# Redesigning a minibinder against a bacterial acyltransferase

The surface covered by this binder lay near the start of the target chain, a patch of short β-strands and loops where isoleucine, leucine and tyrosine side chains sat beside a few polar and positively charged ones. The target was a bacterial acyltransferase, possibly just one domain of it, and the binder was a 94-residue minibinder. Nothing here was measured: all structures and outcomes came from computational prediction.

Target sequence: THGIYYQANGRLSIGKGTYIAPNVGLITENHDVSEPNKRAGAKDVIIGEKCWIGMNSVILPGVTLGDHTVVGAGAIVTKSFLEGYCVIAGNPAKKIKEIEK

Starting binder: QDVAEFLERFLGDSTLTIDFGGDTAVLDLEDDDRSLRMIVRRTDDNITVTITYRSPTGTETRTFNFPADSESVSLSYRNFRIEMVGDRLTFRMN

This is the structural model for those sequences.
């Protein structure tokens, strides 16, 4: 069985109708790059309503995804997409399509 | 309505692993008439897992306690097997 991975210590919030596909990482804290033995501090991951988080994608600390966001398979989401209603893909993930409201 | 069925809407049949890093984790899942909050918290003596499930028929809160120095613990809650190994908590649907 494939697994979904939530790395604390930030909060993970997922809204109504959102689906998380297998092998997704939801990362709320990283180590400090400049001081690897020091934690960088936790930042929440907030996923809105009716999102689809594609297989093998990774959502990084502090990302908020607005409603109706589709994350393409294998995407690395490094920043927020607050308005939603879009398809994002790639590494780093970028908007590739608008979704009609 | 069953907690397992609620979680399946978000996760399908995937396992969920929470790496709480020896500290805390807070997971919030929301739907129209239901919600689930899971809080994992380490204290000096214990690791607690609190699951609060709200539904049209009421609110259920369950708290599980594990000794802080536990290497491996396994138990069942409704249709789940809940395993803790080190700083990782895994939910597996049966």
């Amino acid at each position: 069985t494939h697994g979904i991975y939530y790395q604390a210590n930030g909060r993970l919030s997922i809204g109504k109708g959102t689906y998380i596909a297998p092998n997704v990482g939801l990362i709320t804290e990283n180590h400090d790059v400049s001081e690897p033995n020091k934690r960088a501090g936790a930042k929440d991951v907030i996923i809105g309503e009716k999102c689809w988080i594609g297989m093998n994608s990774v959502i990084l600390p502090g990302v908020t995804l607005g409603d109706h966001t589709v994350v393409g398979a294998g995407a690395i989401v490094t920043k927020s997409f607050l308005e939603g209603y879009c398809v994002i893909a790639g590494n780093p993930a970028k908007k590739i399509k608008e979704i009609e409201k | 309505q069953d907690v397992a069925e609620f979680l399946e809407r978000f996760l399908g049949d995937s396992t969920l692993t929470i790496d709480f890093g020896g500290d805390t984790a807070v997971l919030d899942l929301e739907d129209d008439d239901r919600s689930l909050r899971m809080i994992v918290r380490r204290t000096d003596d214990n690791i607690t897992v609190t699951i609060t499930y709200r539904s049209p028929t009421g609110t259920e809160t369950r708290t599980f306690n594990f000794p802080a120095d536990s290497e491996s613990v396994s138990l069942s809650y409704r249709n789940f097997r809940i395993e803790m190994v080190g700083d990782r908590l895994t939910f597996r649907m049966n």

In the starting model, two binder strands paired with the target through backbone hydrogen bonds. The first ran along target His2 to Ala8, and the second along target Leu12 to Lys16. The binder's first helix rested on target Ile4, Ile14 and Ile20. Each step made one or more substitutions in the working design, the best sequence up to that point.

Step 1. F10K+D31P changed helix residue Phe10, which lay against target Ile14 and made a backbone hydrogen bond with Ile20, and second-strand Asp31, which touched target Lys16. The variant scored far below the starting design. It could not be placed on the target with confidence. A charge on a hydrophobic patch and a proline in a strand were both plausible causes.

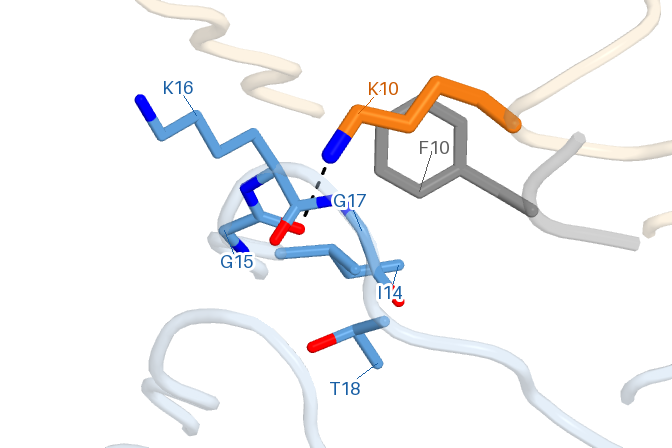
F10K near target Ile14, Gly15 and Lys16, with the old side chain in gray, the new one in orange and target residues in blue. The close-ups each come from a single predicted structure, whose polar contacts are dashed; the text goes by what most predictions agree on, which may be fewer bonds.

Step 2. L11D+L27F replaced two leucines: Leu11 in the helix, which met target Ile4 and Ile20, and Leu27 in the second strand, which met target Leu12. The predicted effect was strongly negative. No reliable binding arrangement emerged. Burying aspartate among isoleucines was probably costly, though the larger ring at position 27 may also have crowded the interface.

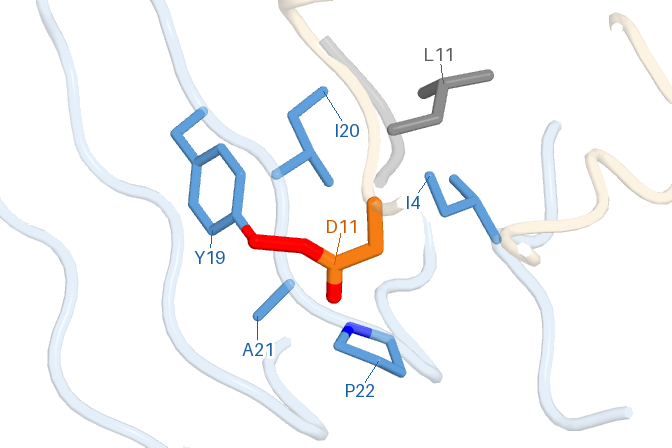
L11D with target Ile4, Tyr19 and Ile20.

Step 3. L16Y+R88I altered first-strand Leu16, which rested on target Ile4, and eighth-strand Arg88, which grazed target Tyr5. Together they were predicted to impair binding severely. The binder's placement became uncertain. Tyrosine may have been too large for the leucine's space, but its effect could not be separated from the loss of the arginine.

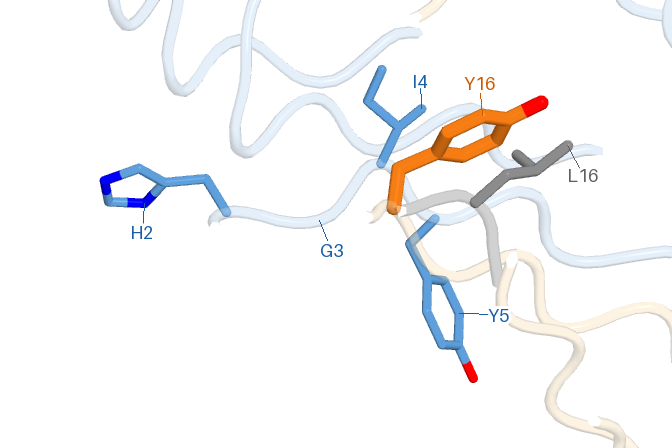
L16Y laid onto the earlier design's pose, beside target Gly3, Ile4 and Tyr5.

Step 4. T24R lengthened the side chain at the start of the second strand, where Thr24 had a backbone hydrogen bond to target Asn9. The modelled interaction got stronger, and this variant became the working design. Arg24 only brushed target Ala8 and Asn9, so the contacts did not explain the gain.

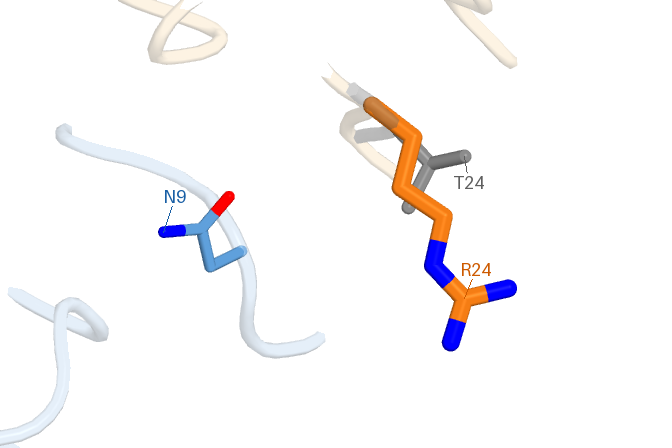
T24R beside target Asn9.

Step 5. D28T replaced a second-strand aspartate that formed a salt bridge with target Arg11, touched Ser13 and paired with the backbone of Leu12 and Ile14. This design scored far below the working design. The binder shifted, and Thr28 kept only the backbone bond to target Leu12. Binder Arg37 also left the vicinity of target Arg11. The salt bridge had probably helped hold the strand in place, which neutral threonine could not do in the same way.

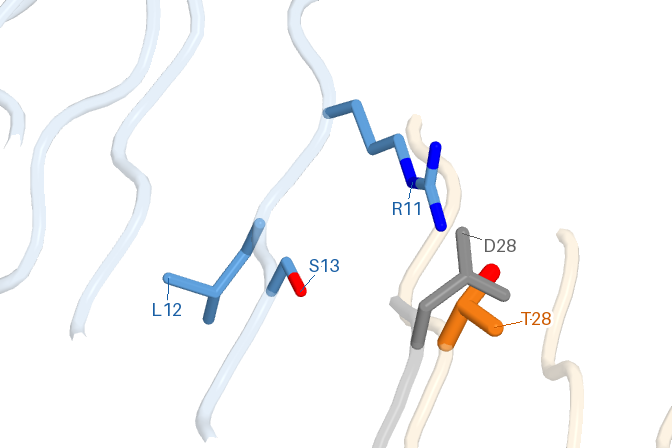
D28T with target Arg11, Leu12 and Ser13.

Step 6. L11F put an aromatic ring in the helix where leucine had contacted target Ile4 and Ile20. Predicted binding was essentially unchanged, and the substitution was not kept. Phe11 reached both isoleucines as well as target Ile14, and binder Gly21 gained a backbone hydrogen bond to target Arg39. Binder Leu27, however, lost contact with target Tyr6, so gains and losses may have cancelled.

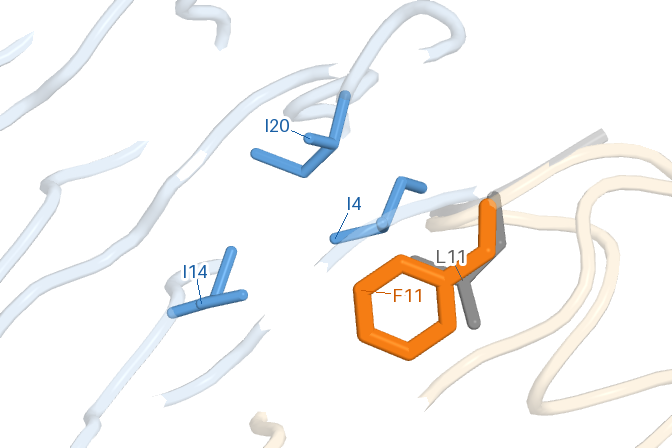
L11F among target Ile4, Ile14 and Ile20.

Step 7. L11F+E30T combined the same helix substitution with a change at second-strand Glu30, whose backbone paired with target Ile14 and Lys16. The pair scored about level with the working design, which stayed as it was. Phe11 again met the three isoleucines, and binder Leu27 again lost target Tyr6. Thr30 preserved the backbone pairing, suggesting that the glutamate side chain contributed little.

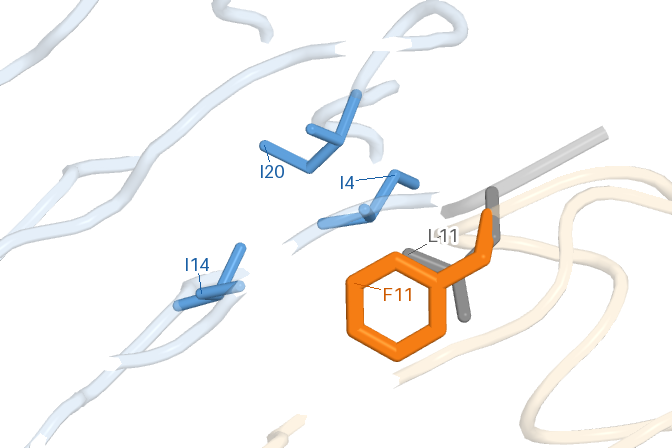
L11F in the double variant, with target Ile4, Ile14 and Ile20.

Step 8. F20A removed the ring from Phe20, which sat in the loop between the first two strands and only skimmed target Ala8 and Asn9. The modelled interaction became much weaker. Ala20 had no consistent target contact, and neighbouring Asp19 lost its backbone bond to target Ala8. A bulky side chain here probably supported the loop and the end of the adjoining strand.

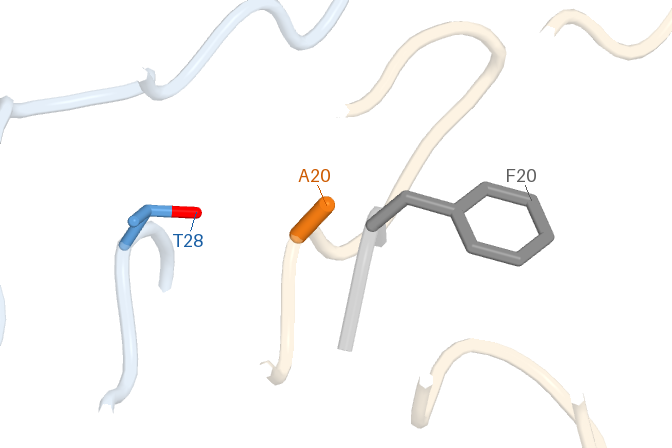
F20A, with the old binder laid onto the new pose and target Thr28 drawn.

Step 9. V26T+E30Y changed two second-strand residues. Val26 lay against target Arg11 and made backbone hydrogen bonds to Tyr6 and Leu12, while Glu30 paired with target Ile14 and Lys16. The predicted effect was positive, and both substitutions joined T24R in the working design. Thr26 retained valine's contacts. Tyr30 kept the bond to target Ile14, lost the one to Lys16 and settled against Gly15. A ring can lie flat over glycine, and threonine may suit an arginine neighbour better than valine does, but neither substitution was tested alone.

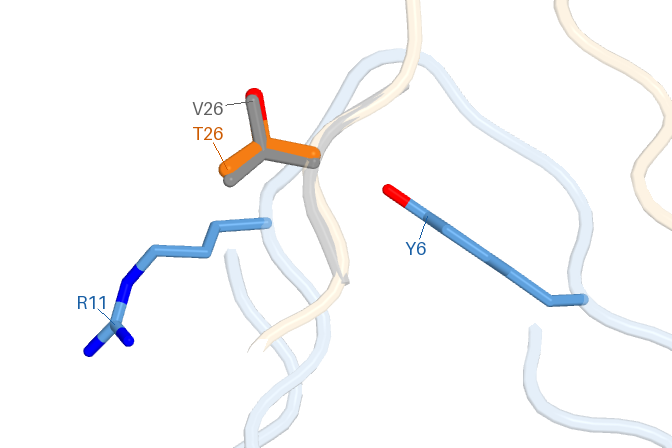
V26T with target Tyr6 and Arg11.

Step 10. F10Y+D23V added a hydroxyl to Phe10, now resting on target Ile4 and Ile14, and replaced loop residue Asp23, which lightly touched target Asn9. The combination was predicted to impair binding greatly. Tyr10 merely grazed target Ile14, Gly15 and Lys16, and Val23 stayed marginal. Binder Tyr30 lost target Gly15, although binder Asp31 and Asp32 regained contact with target Lys16, the latter through a salt bridge. The hydroxyl may have displaced the ring from its hydrophobic seat, though D23V could also have contributed.

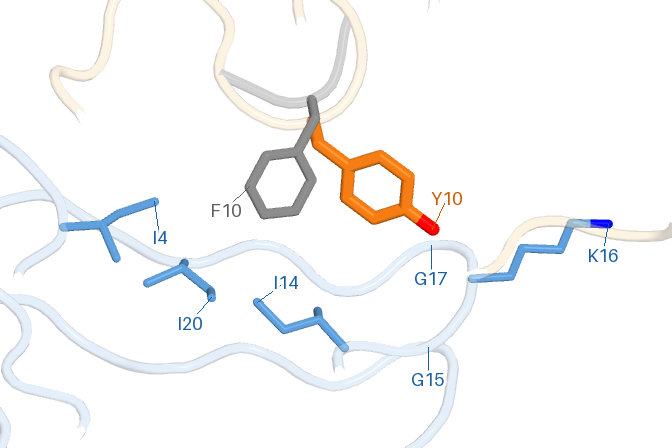
F10Y with target Ile4, Ile14, Gly15 and Lys16.

Step 11. T15P introduced proline at the start of the first strand, where Thr15 shared a backbone hydrogen bond with target Ile4. The predicted effect was neutral, so threonine stayed. Pro15 kept that bond and added contact with target Gly3. Proline can still accept a hydrogen bond through its carbonyl, and its ring presumably found room at the strand's end.

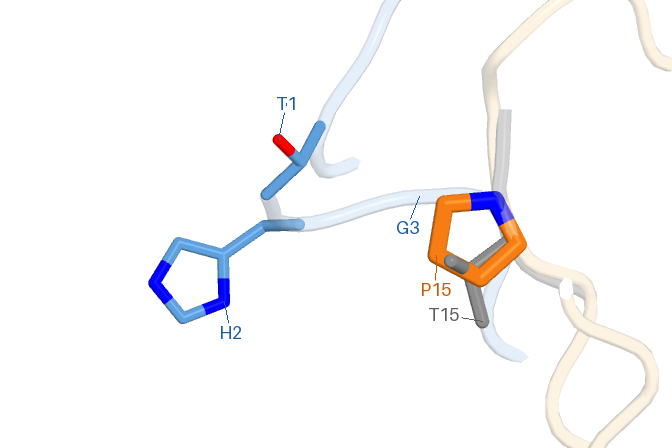
T15P beside target Thr1, His2 and Gly3.

Step 12. R24F+R37L exchanged two arginines for hydrophobic residues. Arg24 by now had a backbone hydrogen bond to target Asn9, and third-strand Arg37 sat near the similarly charged target Arg11. The variant scored below the working design. Phe24 kept the bond and leaned on target Asn9, while Leu37 made no lasting target contact. Added packing and less charge repulsion both looked favorable, so the contacts left this result unexplained.

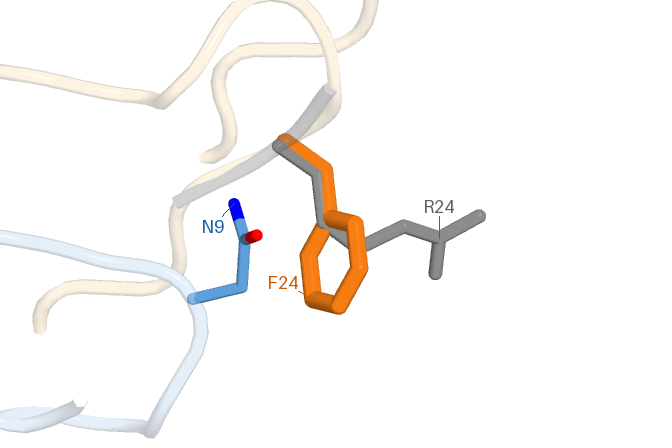
R24F beside target Asn9.

Step 13. G21L+T26K changed loop residue Gly21, just within reach of target Asn9 and Arg39, and Thr26, which touched target Arg11 and bonded through its backbone to Tyr6 and Leu12. The modelled interaction got weaker. Lys26 kept those contacts, Leu21 reached target Gln7, Ala8 and Glu29, and binder Arg24 pressed against target Asn9. Binder Phe20, however, lost its backbone bond to that asparagine. Replacing glycine may have strained the loop, or lysine may have been repelled by target Arg11.

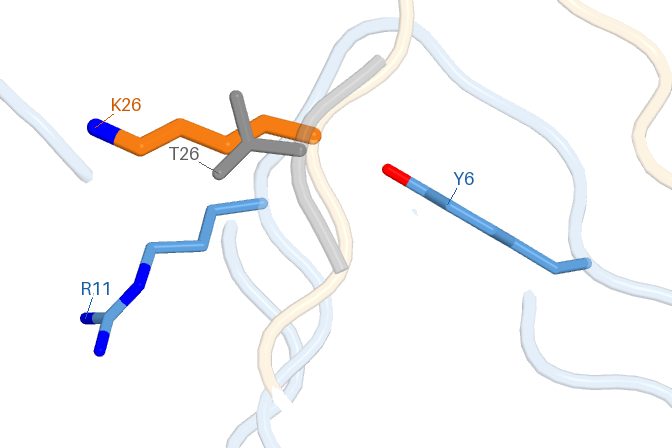
T26K with target Tyr6 and Arg11.

Step 14. F80L trimmed a seventh-strand phenylalanine that had no regular contact with the target. The design scored about the same and was not carried forward. Leu80 also stayed clear of the target, and a hydrophobic swap outside the interface apparently mattered little.

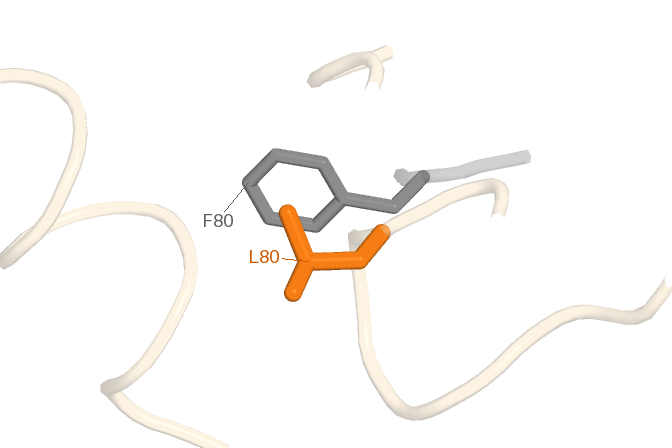
F80L, with no target residue close enough to be drawn.

Step 15. A25F enlarged second-strand Ala25, which was tucked against target Tyr6. A large negative effect was predicted. The model found no dependable position for the binder, most likely because a space suited to a methyl group could not take a phenyl ring.

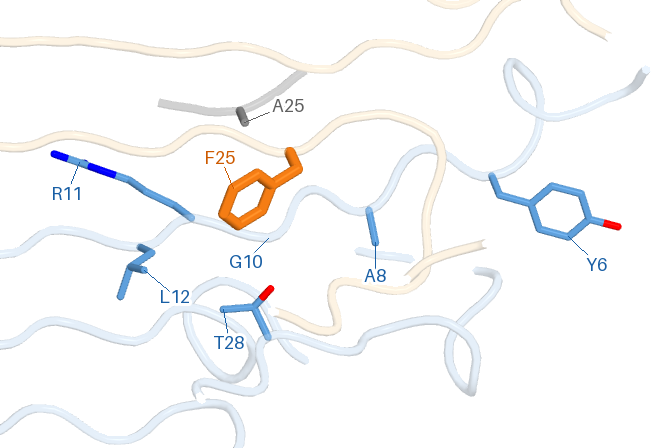
A25F with target Tyr6, Ala8, Gly10 and Leu12.

Step 16. D19H replaced first-strand Asp19, which hydrogen-bonded to target Tyr5, lay against Tyr5 and Gln7, and paired with the backbone of Tyr6 and Ala8. It was predicted to impair binding. His19 reproduced all these contacts, but binder Phe20 lost its backbone bond to target Asn9. The smaller, negatively charged aspartate may have been better at setting up the following loop.

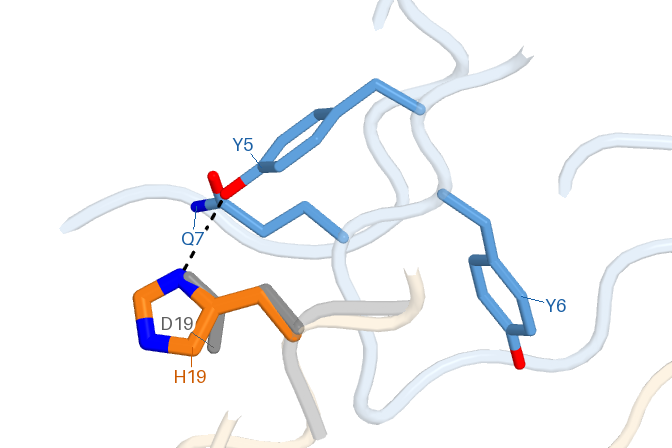
D19H with target Tyr5, Tyr6 and Gln7.

Step 17. F20L returned to loop residue Phe20, whose contact was now a backbone hydrogen bond to target Asn9. The modelled interaction was about as strong as before, and phenylalanine was retained. Leu20 made only glancing contact with target Ala8 and Asn9. Set beside the alanine in step 8, this suggested that the position needed hydrophobic bulk, though not necessarily a ring.

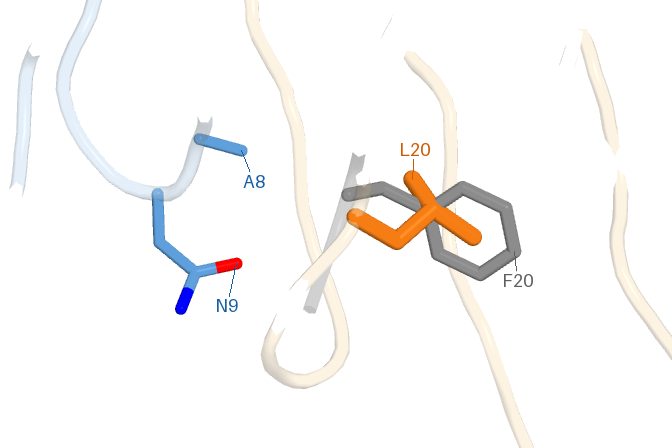
F20L near target Ala8 and Asn9.

Step 18. L27P placed proline in the middle of the second strand, where Leu27 nestled against target Tyr6 and Leu12. The variant scored far below the working design. No trustworthy complex was obtained. Proline probably distorted the paired strand while also removing leucine's hydrophobic contacts.

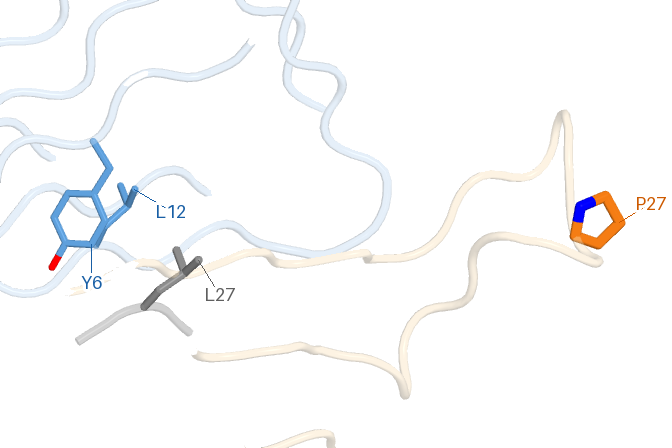
L27P laid onto the earlier design's pose, with target Tyr6 and Leu12.

The best design overall was the one from step 9, carrying T24R+V26T+E30Y. It scored far above the starting binder, and its interface was predicted with confidence.

Final binder: QDVAEFLERFLGDSTLTIDFGGDRATLDLYDDDRSLRMIVRRTDDNITVTITYRSPTGTETRTFNFPADSESVSLSYRNFRIEMVGDRLTFRMN

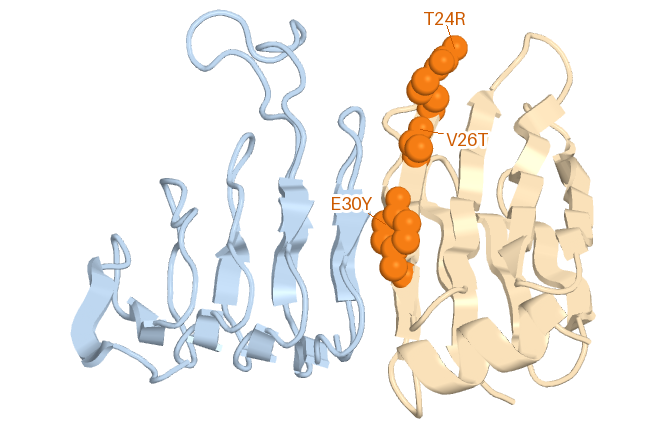
The whole final complex, with the target in pale blue, the binder in pale orange and the side chains that differ from the start as orange spheres.

For this target, the predictions favored two binder strands paired with its backbone: positions 15 to 19 along target Ile4 to Ala8, and positions 24 to 30 along target Asn9 to Gly15. Single substitutions gave the clearest preferences: aspartate at 28 opposite target Arg11, a small residue at 25 against target Tyr6, leucine over proline at 27, aspartate over histidine at 19, and phenylalanine or leucine at 20. Arginine was favored over threonine at 24 for unclear reasons, and threonine at 26 with tyrosine at 30 was favored as a pair.

Paired substitutions suggested, less firmly, keeping nonpolar side chains at binder positions 10, 11 and 16, near the target's isoleucines, and being wary of lysine at 26 together with bulk at 21. Extra contacts alone did not reliably improve predicted binding. Above all, the predictions argued against a large ring at 25, proline within the second strand, a cut-down side chain at 20 and loss of the salt bridge to target Arg11.